User: Here is the target, a MutT protein from Streptomyces: MSRPRIRVAAYVIRRREGAELLVFDHVGMADAGTQVPAGGVEPDEELSRAVLREVAEETGLLTAGVVRPVAVDERPHPRTRQPRTTTFFLLRAPEDTPDAWVHRVRGDGEDAGLTFACRFEALPLRRPLADAQDAWLGNLEL

And here is the starting nanobody: QVQLQESGGGLVQPGGSLRLSCAASGTISDESFLGWYRQAPGKERELVASIYGLGYPLYAESVEGRFTISRDNVKNTLYLQMNSLKPEDTAMYYCRDISTGSWGQGTQVTVSS

A model of the two together, with the target as the first chain:
């Protein structure tokens, strides 16, 4: 059996009146669906560093802090069926983080050069996320 | 490369207890993410319990309240205490370094009268 790709995903939470989740949409690609920051772990990279790097690259947010993992997801890639192990982390963002912004994705990954519309969405979500990324929100201890 | 070696499996009656150990040959950092998986015949390997750093255990719903994961960083050892064992806990149990994807060789647990 092929070795699974090791990945991370971020539940970045800002707390104001209630808990809000950082999500993004692809500008110009509505069919991609709403997502949380996620991506592959690089060789010799700690998972906590990988999740911070993905948040920074995909959203530009540098002020979130890692709290803890909340789930390990073994579901394969929905289209390619590539085996994956994705660790979902709880991160906290400052209350004064902007409510919404547009970010041009950095780095040299698959999403480099794309534009993401980032925002905080109140929990509970009204719509599901792409790739069932909302599957583990119930594990948050808010 | 960290190598992982499980031990402590065996045959036990329903309601019994076992403690699994996983010895690591390399250094386990305070940011390591380690876990126990199991695979019953004809089923996919599933996560049973995991522990991040020095705390934050996660458990599969089927074992919560019965199993306890822990680690000893001085001995570079991960443990799984399994209480109130049921026949459906019968499986090969694997230690895994989730951060790297590395697997141990497995230890068999059989719960049968």
């Amino acid at each position: 059996m092929s070795r699974p790709r090791i990945r991370v995903a971020a539940y970045v939470i800002r707390r104001r009146e209630g808990a809000e989740l950082l999500v993004f949409d692809h500008v110009g690609m509505a069919d991609a669906g709403t997502q949380v920051p996620a991506g592959g772990v690089e060789p010799d990279e700690e998972l906590s560093r990988a999740v911070l790097r993905e948040v920074a690259e995909e959203t530009g947010l540098l002020t979130a802090g890692v709290v803890r993992p909340v789930a390990v997801d073994e579901r394969p890639h929905p289209r390619t069926r590539q085996p994956r192990t994705t660790t979902f982390f709880l991160l906290r963002a400052p209350e004064d983080t902007p409510d919404a912004w547009v970010h041009r994705v950095r780095g040299d990954g698959e999403d480099a050069g794309l534009t993401f519309a980032c925002r905080f969405e109140a929990l509970p979500l009204r719509r599901p996320l792409a790739d069932a990324q909302d599957a583990w929100l119930g594990n948050l201890e808010l | 490369q960290v190598q992982l070696q499980e031990s402590g499996g065996g045959l036990v009656q329903p309601g019994g207890s076992l403690r699994l150990s996983c010895a690591a040959s390399g250094t386990i950092s305070d940011e390591s993410f380690l876990g126990w998986y199991r695979q019953a015949p004809g089923k996919e390997r599933e996560l049973v319990a995991s522990i991040y750093g020095l705390g934050y255990p996660l458990y599969a719903e089927s074992v919560e309240g019965r199993f306890t994961i822990s680690r000893d960083n001085v001995k570079n050892t991960l443990y799984l205490q399994m209480n109130s064992l049921k026949p459906e806990d019968t499986a090969m149990y694997y230690c895994r370094d989730i951060s790297t994807g590395s697997w141990g060789q497995g230890t068999q647990v059989t719960v049968s009268s």

Where does it sit?

Expert: It is modelled against a largely hydrophobic strand surface, including target V70, V72 and F89, with helical L47 and S48 alongside and charged R3, E46 and E74 in loops. Numbering runs sequentially along each chain, without an antibody scheme. All structures and binding effects here are computed, and would need experiments to confirm them.

User: Binder L58, in CDR2, rests against target V70. Does L58V leave predicted binding intact?

Expert: No, it badly impairs it. The variant has no reliable pose, so its contacts are unknown. Valine is shorter and branches nearer the backbone, so it may fail to reach V70. The starting design remains the incumbent, the best so far.

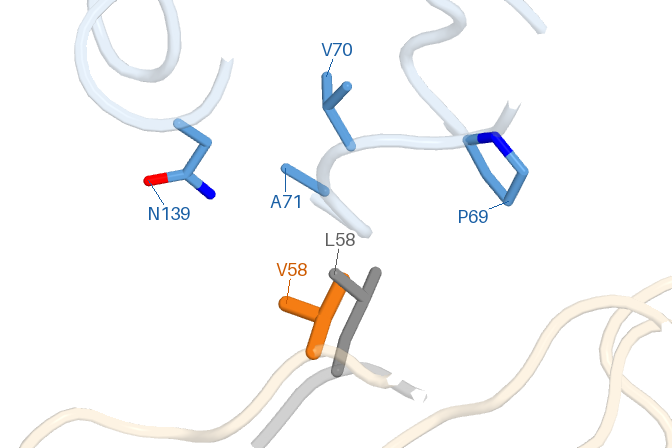
L58V near target P69, V70 and A71, with the old side chain gray, the new one orange and target residues blue. Throughout, dashed lines are the polar contacts of just the one model drawn; some don't hold up in repeat predictions, and the text doesn't count them.

User: In CDR3, binder I98 lies against target V72. Is I98Y likely to make the binder stickier?

Expert: No, likely far less sticky, and the model cannot place the binder with confidence. A long ring with a polar tip may fit poorly where isoleucine meets a small hydrophobic side chain. I98 stays.

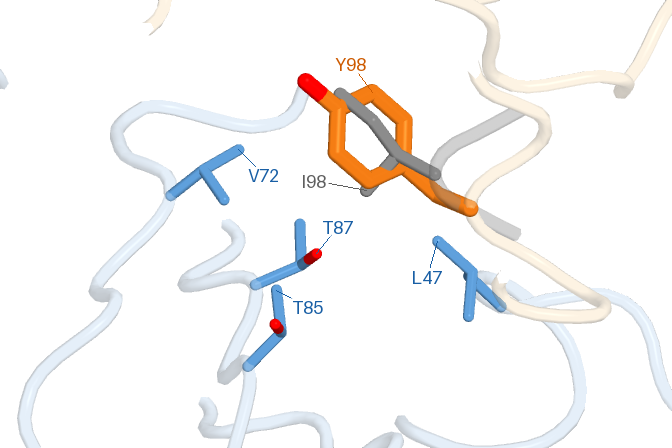
I98Y with target L47, V72, T85 and T87.

User: Its neighbor S99 touches target L47. Is predicted binding preserved, improved or reduced following S99D?

Expert: Sharply reduced, with no dependable pose. Aspartate would bring a negative charge beside a leucine and near target E46, which is plausibly unfavorable. The mutation is dropped.

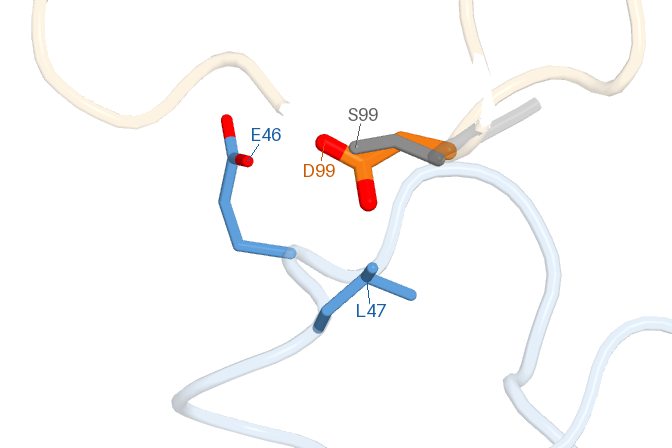
S99D laid onto the earlier design's pose, with target E46 and L47.

User: Binder L54, in CDR2, has no steady contact with the target. Does L54P leave predicted binding intact?

Expert: Yes, and it improves it. Proline makes no steady contact either, so the contacts do not explain the gain. Its ring restricts the backbone and might hold CDR2 in a useful shape. This variant becomes the incumbent.

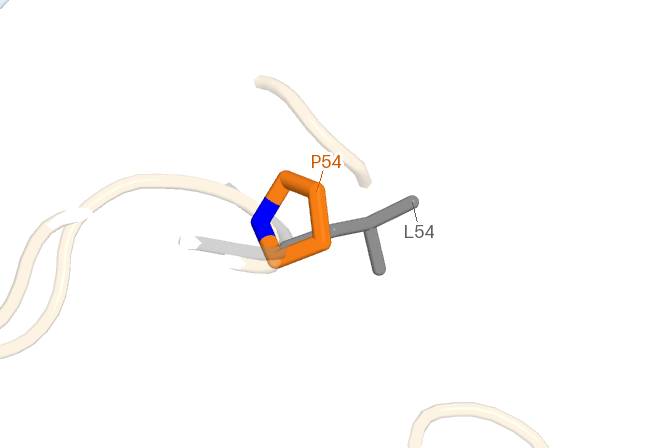
L54P, with no target residue close enough to be drawn.

User: Binder G101, in CDR3, only grazes target I6. Is G101Y likely to make the binder stickier?

Expert: No, likely much less sticky, although tyrosine does settle against target R3 and P4. Added contact is not necessarily a better fit: accommodating so large a ring may disturb the loop. The incumbent is unchanged.

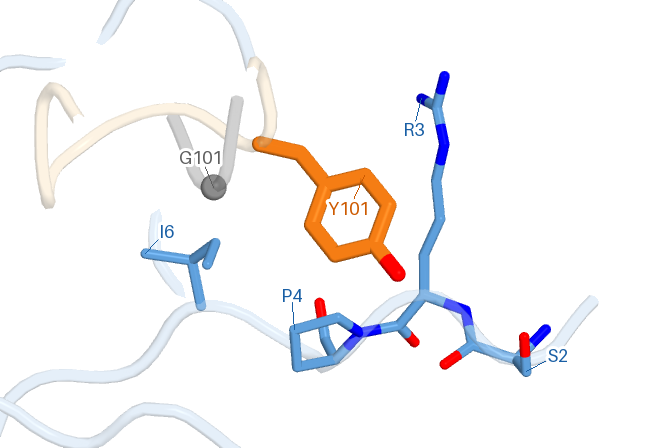
G101Y with target S2, R3, P4 and I6.

User: At the same glycine beside target I6, is predicted binding preserved, improved or reduced following G101D?

Expert: Improved. Aspartate forms a salt bridge and a backbone hydrogen bond with target R3, and sits against P4 and I6. Since tyrosine also reaches this segment, the advantage probably comes from a compact side chain that complements arginine's charge. G101D joins L54P in the incumbent.

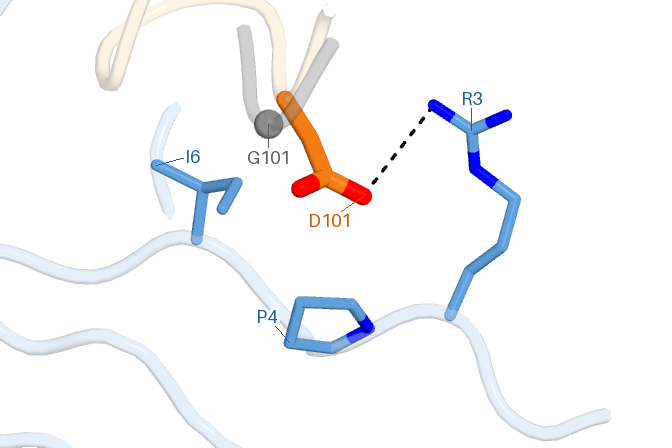
G101D with target R3, P4 and I6.

User: Back at binder S99, against target L47, does S99T leave predicted binding intact?

Expert: Yes, essentially untouched. Threonine keeps the contact with L47. It is small and uncharged like serine, and its extra methyl seems to add nothing useful. The incumbent keeps serine.

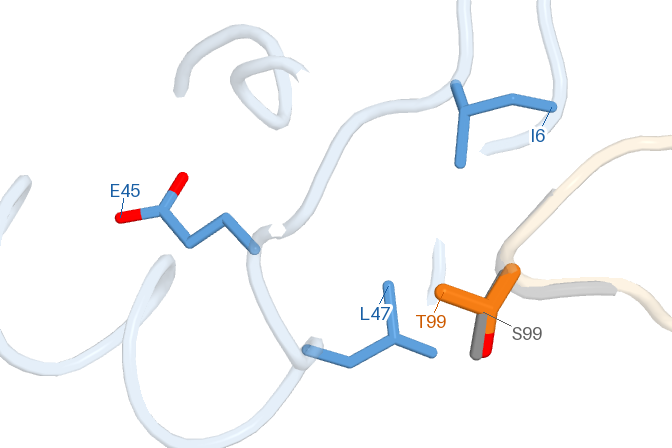
S99T with target I6, E45 and L47.

User: Binder R96, in CDR3, forms a salt bridge with target E74, and both touches and hydrogen-bonds to T85. Is R96Y likely to make the binder stickier?

Expert: No, likely far less sticky, and no trustworthy pose emerges. Tyrosine can hydrogen-bond but has no positive charge to pair with E74, which probably costs the binder an anchor. R96 stays.

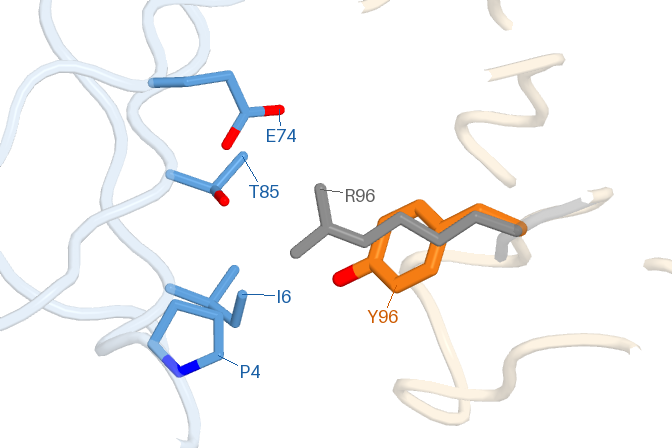
R96Y laid onto the earlier design's pose, with target P4, I6, E74 and T85.

User: In CDR1, binder F33 contacts target L47, P69, V72 and T87. Is predicted binding preserved, improved or reduced following F33L?

Expert: Improved. Leucine retains L47 and T87 while giving up P69 and V72, and binder S29 gains a hydrogen bond to target E46. A smaller hydrophobic side chain may let CDR1 settle more comfortably. F33L is carried forward.

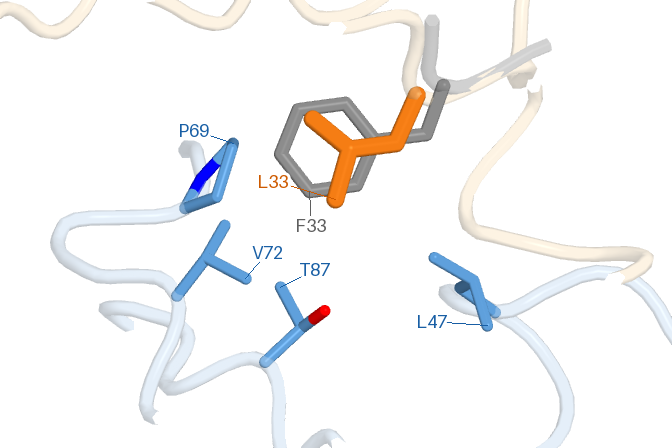
F33L with target L47, P69, V72 and T87.

User: Binder E31, also in CDR1, hydrogen-bonds to target S48 and lies against the like-charged E46. Does E31D leave predicted binding intact?

Expert: Yes, about as it was. Aspartate keeps the S48 bond, rests against E46 and S48, and adds hydrogen bonds to the backbone of target L47 and S48. However, the like charges remain close, and binder S29 loses its bond to E46. Gains and losses may cancel, and E31 stays.

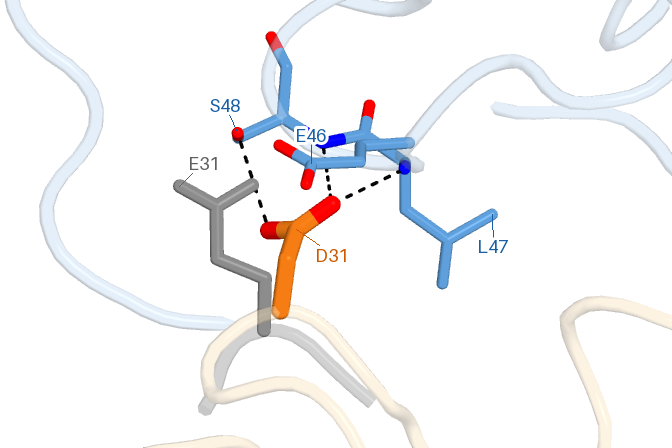
E31D with target E46, L47 and S48.

User: Returning to binder R96, the partner of target E74 and T85, is R96F likely to make the binder stickier?

Expert: No, likely much less sticky, again without a credible pose. Phenylalanine offers neither charge nor side-chain hydrogen bonds. Both aromatic replacements fare badly, suggesting that bulk cannot substitute for arginine's polar interactions. The incumbent stands.

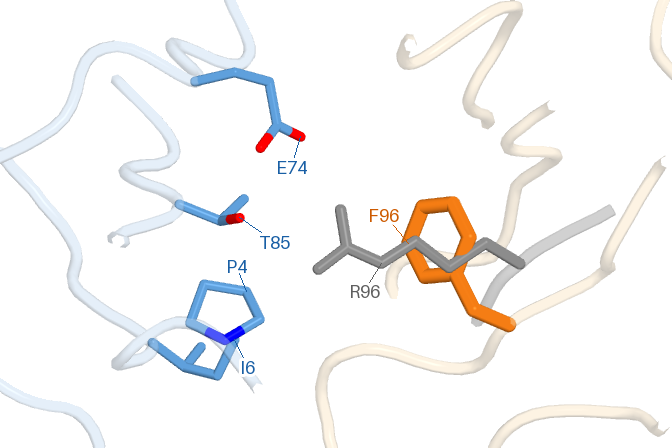
R96F laid onto the earlier design's pose, with target P4, I6, E74 and T85.

User: Binder S99 still touches target L47. With L54P/G101D/F33L now in place, is predicted binding preserved, improved or reduced following S99D?

Expert: Reduced, though less severely than before. This time there is a pose, in which aspartate touches L47 and hydrogen-bonds to its backbone. That bond apparently does not repay the cost of placing a charge beside leucine and near target E46. Serine stays.

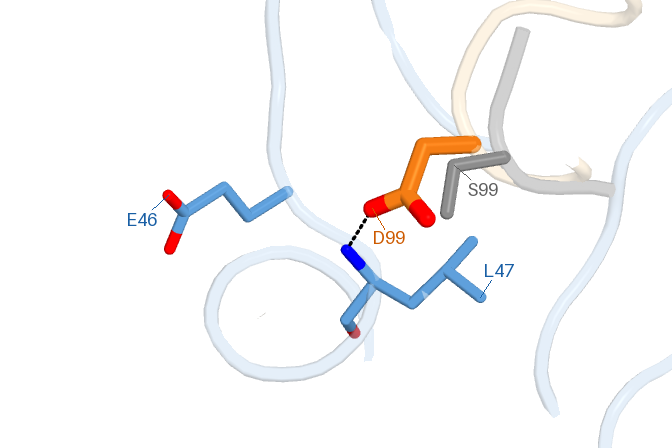
S99D with target E46 and L47.

User: In CDR2, binder Y52 lies against target P69 and F89. Does Y52W leave predicted binding intact?

Expert: Yes, and it improves it. Tryptophan keeps both partners and also reaches target R68, while binder L58 gains contact with P69. The broader ring system probably covers this largely hydrophobic patch more fully. Y52W enters the incumbent.

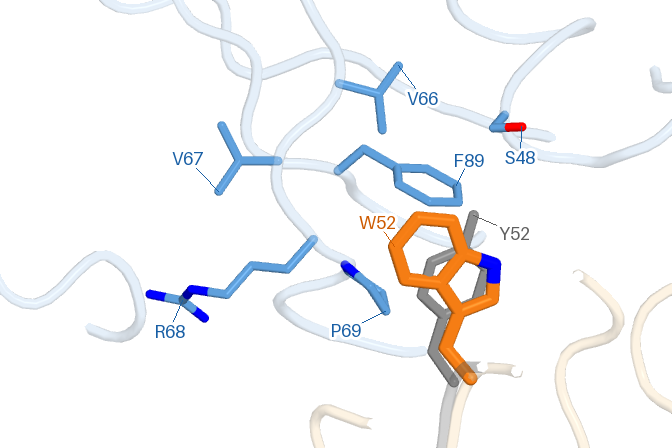
Y52W with target S48, V66, V67, R68, P69 and F89.

User: Binder E31 still bonds to target S48, close to E46. Alongside W52, is E31D likely to make the binder stickier?

Expert: No, likely unchanged. Aspartate again touches E46 and S48, bonds to S48 and reaches the backbone of L47 and S48. Binder W52 also picks up target V66 and V67. These additions bring no clear benefit, perhaps because the repulsion from E46 persists. E31 is retained.

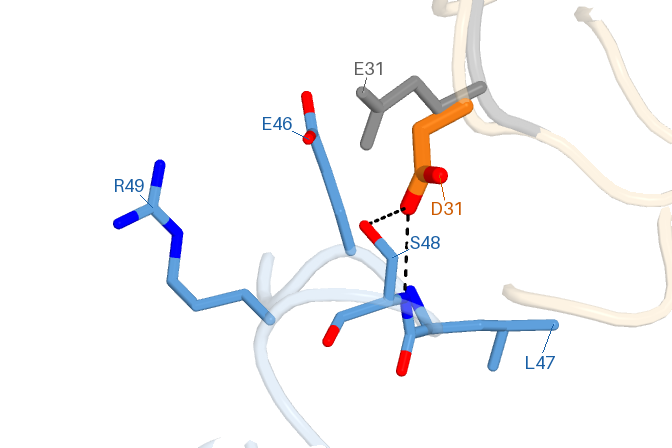
E31D with target E46, L47, S48 and R49.

User: And binder S99, beside target L47, in this same incumbent: is predicted binding preserved, improved or reduced following S99T?

Expert: Preserved. Threonine again touches L47, and binder W52 gains contact with target S48 without a clear effect. Either small hydroxyl side chain seems to suit the position, and the incumbent keeps serine.

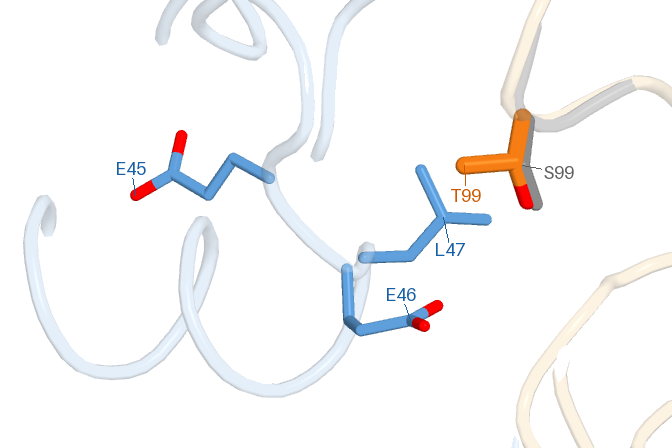
S99T with target E45, E46 and L47.

User: Which design comes out best overall?

Expert: The one carrying F33L/Y52W/L54P/G101D. It has a confidently modelled interface and is predicted to bind far better than the starting nanobody.

Its sequence is: QVQLQESGGGLVQPGGSLRLSCAASGTISDESLLGWYRQAPGKERELVASIWGPGYPLYAESVEGRFTISRDNVKNTLYLQMNSLKPEDTAMYYCRDISTDSWGQGTQVTVSS

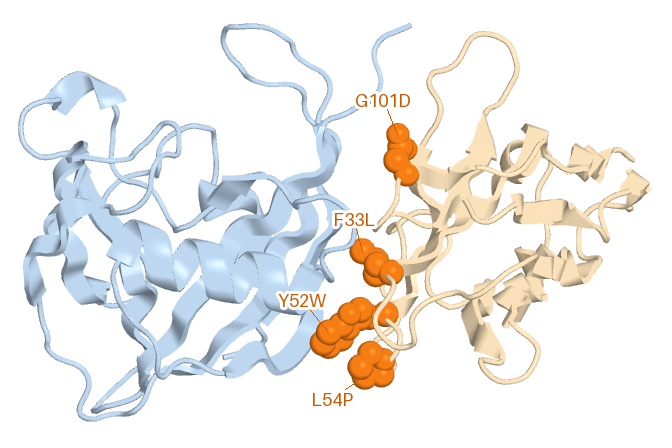
The whole final complex, with the target pale blue, the binder pale orange and side chains that differ from the start as orange spheres.

User: What does this target want from a binder?

Expert: The predictions favor a closely fitted hydrophobic center. Binder W52 covers target R68, P69 and F89, L58 lies along P69, V70 and A71, and I98 meets V72. At binder position 33, leucine suits target L47 and T87 better than phenylalanine does. Proline is favored at 54, possibly for loop shape.

Around that center, they favor complementary charges: binder R96 with target E74, and binder D101 with target R3. Binder position 99 takes a small, neutral serine or threonine, and 31 accepts either acid for bonding to target S48. Binder Y37 on target E74, binder L47 on target V72 and binder Y56 on target R68 also make contact, but no variant tests their importance.

The changes predicted to weaken binding, and so to avoid, are shortening L58 to valine, putting tyrosine at 98 or 101, replacing R96 with tyrosine or phenylalanine, and placing aspartate at 99.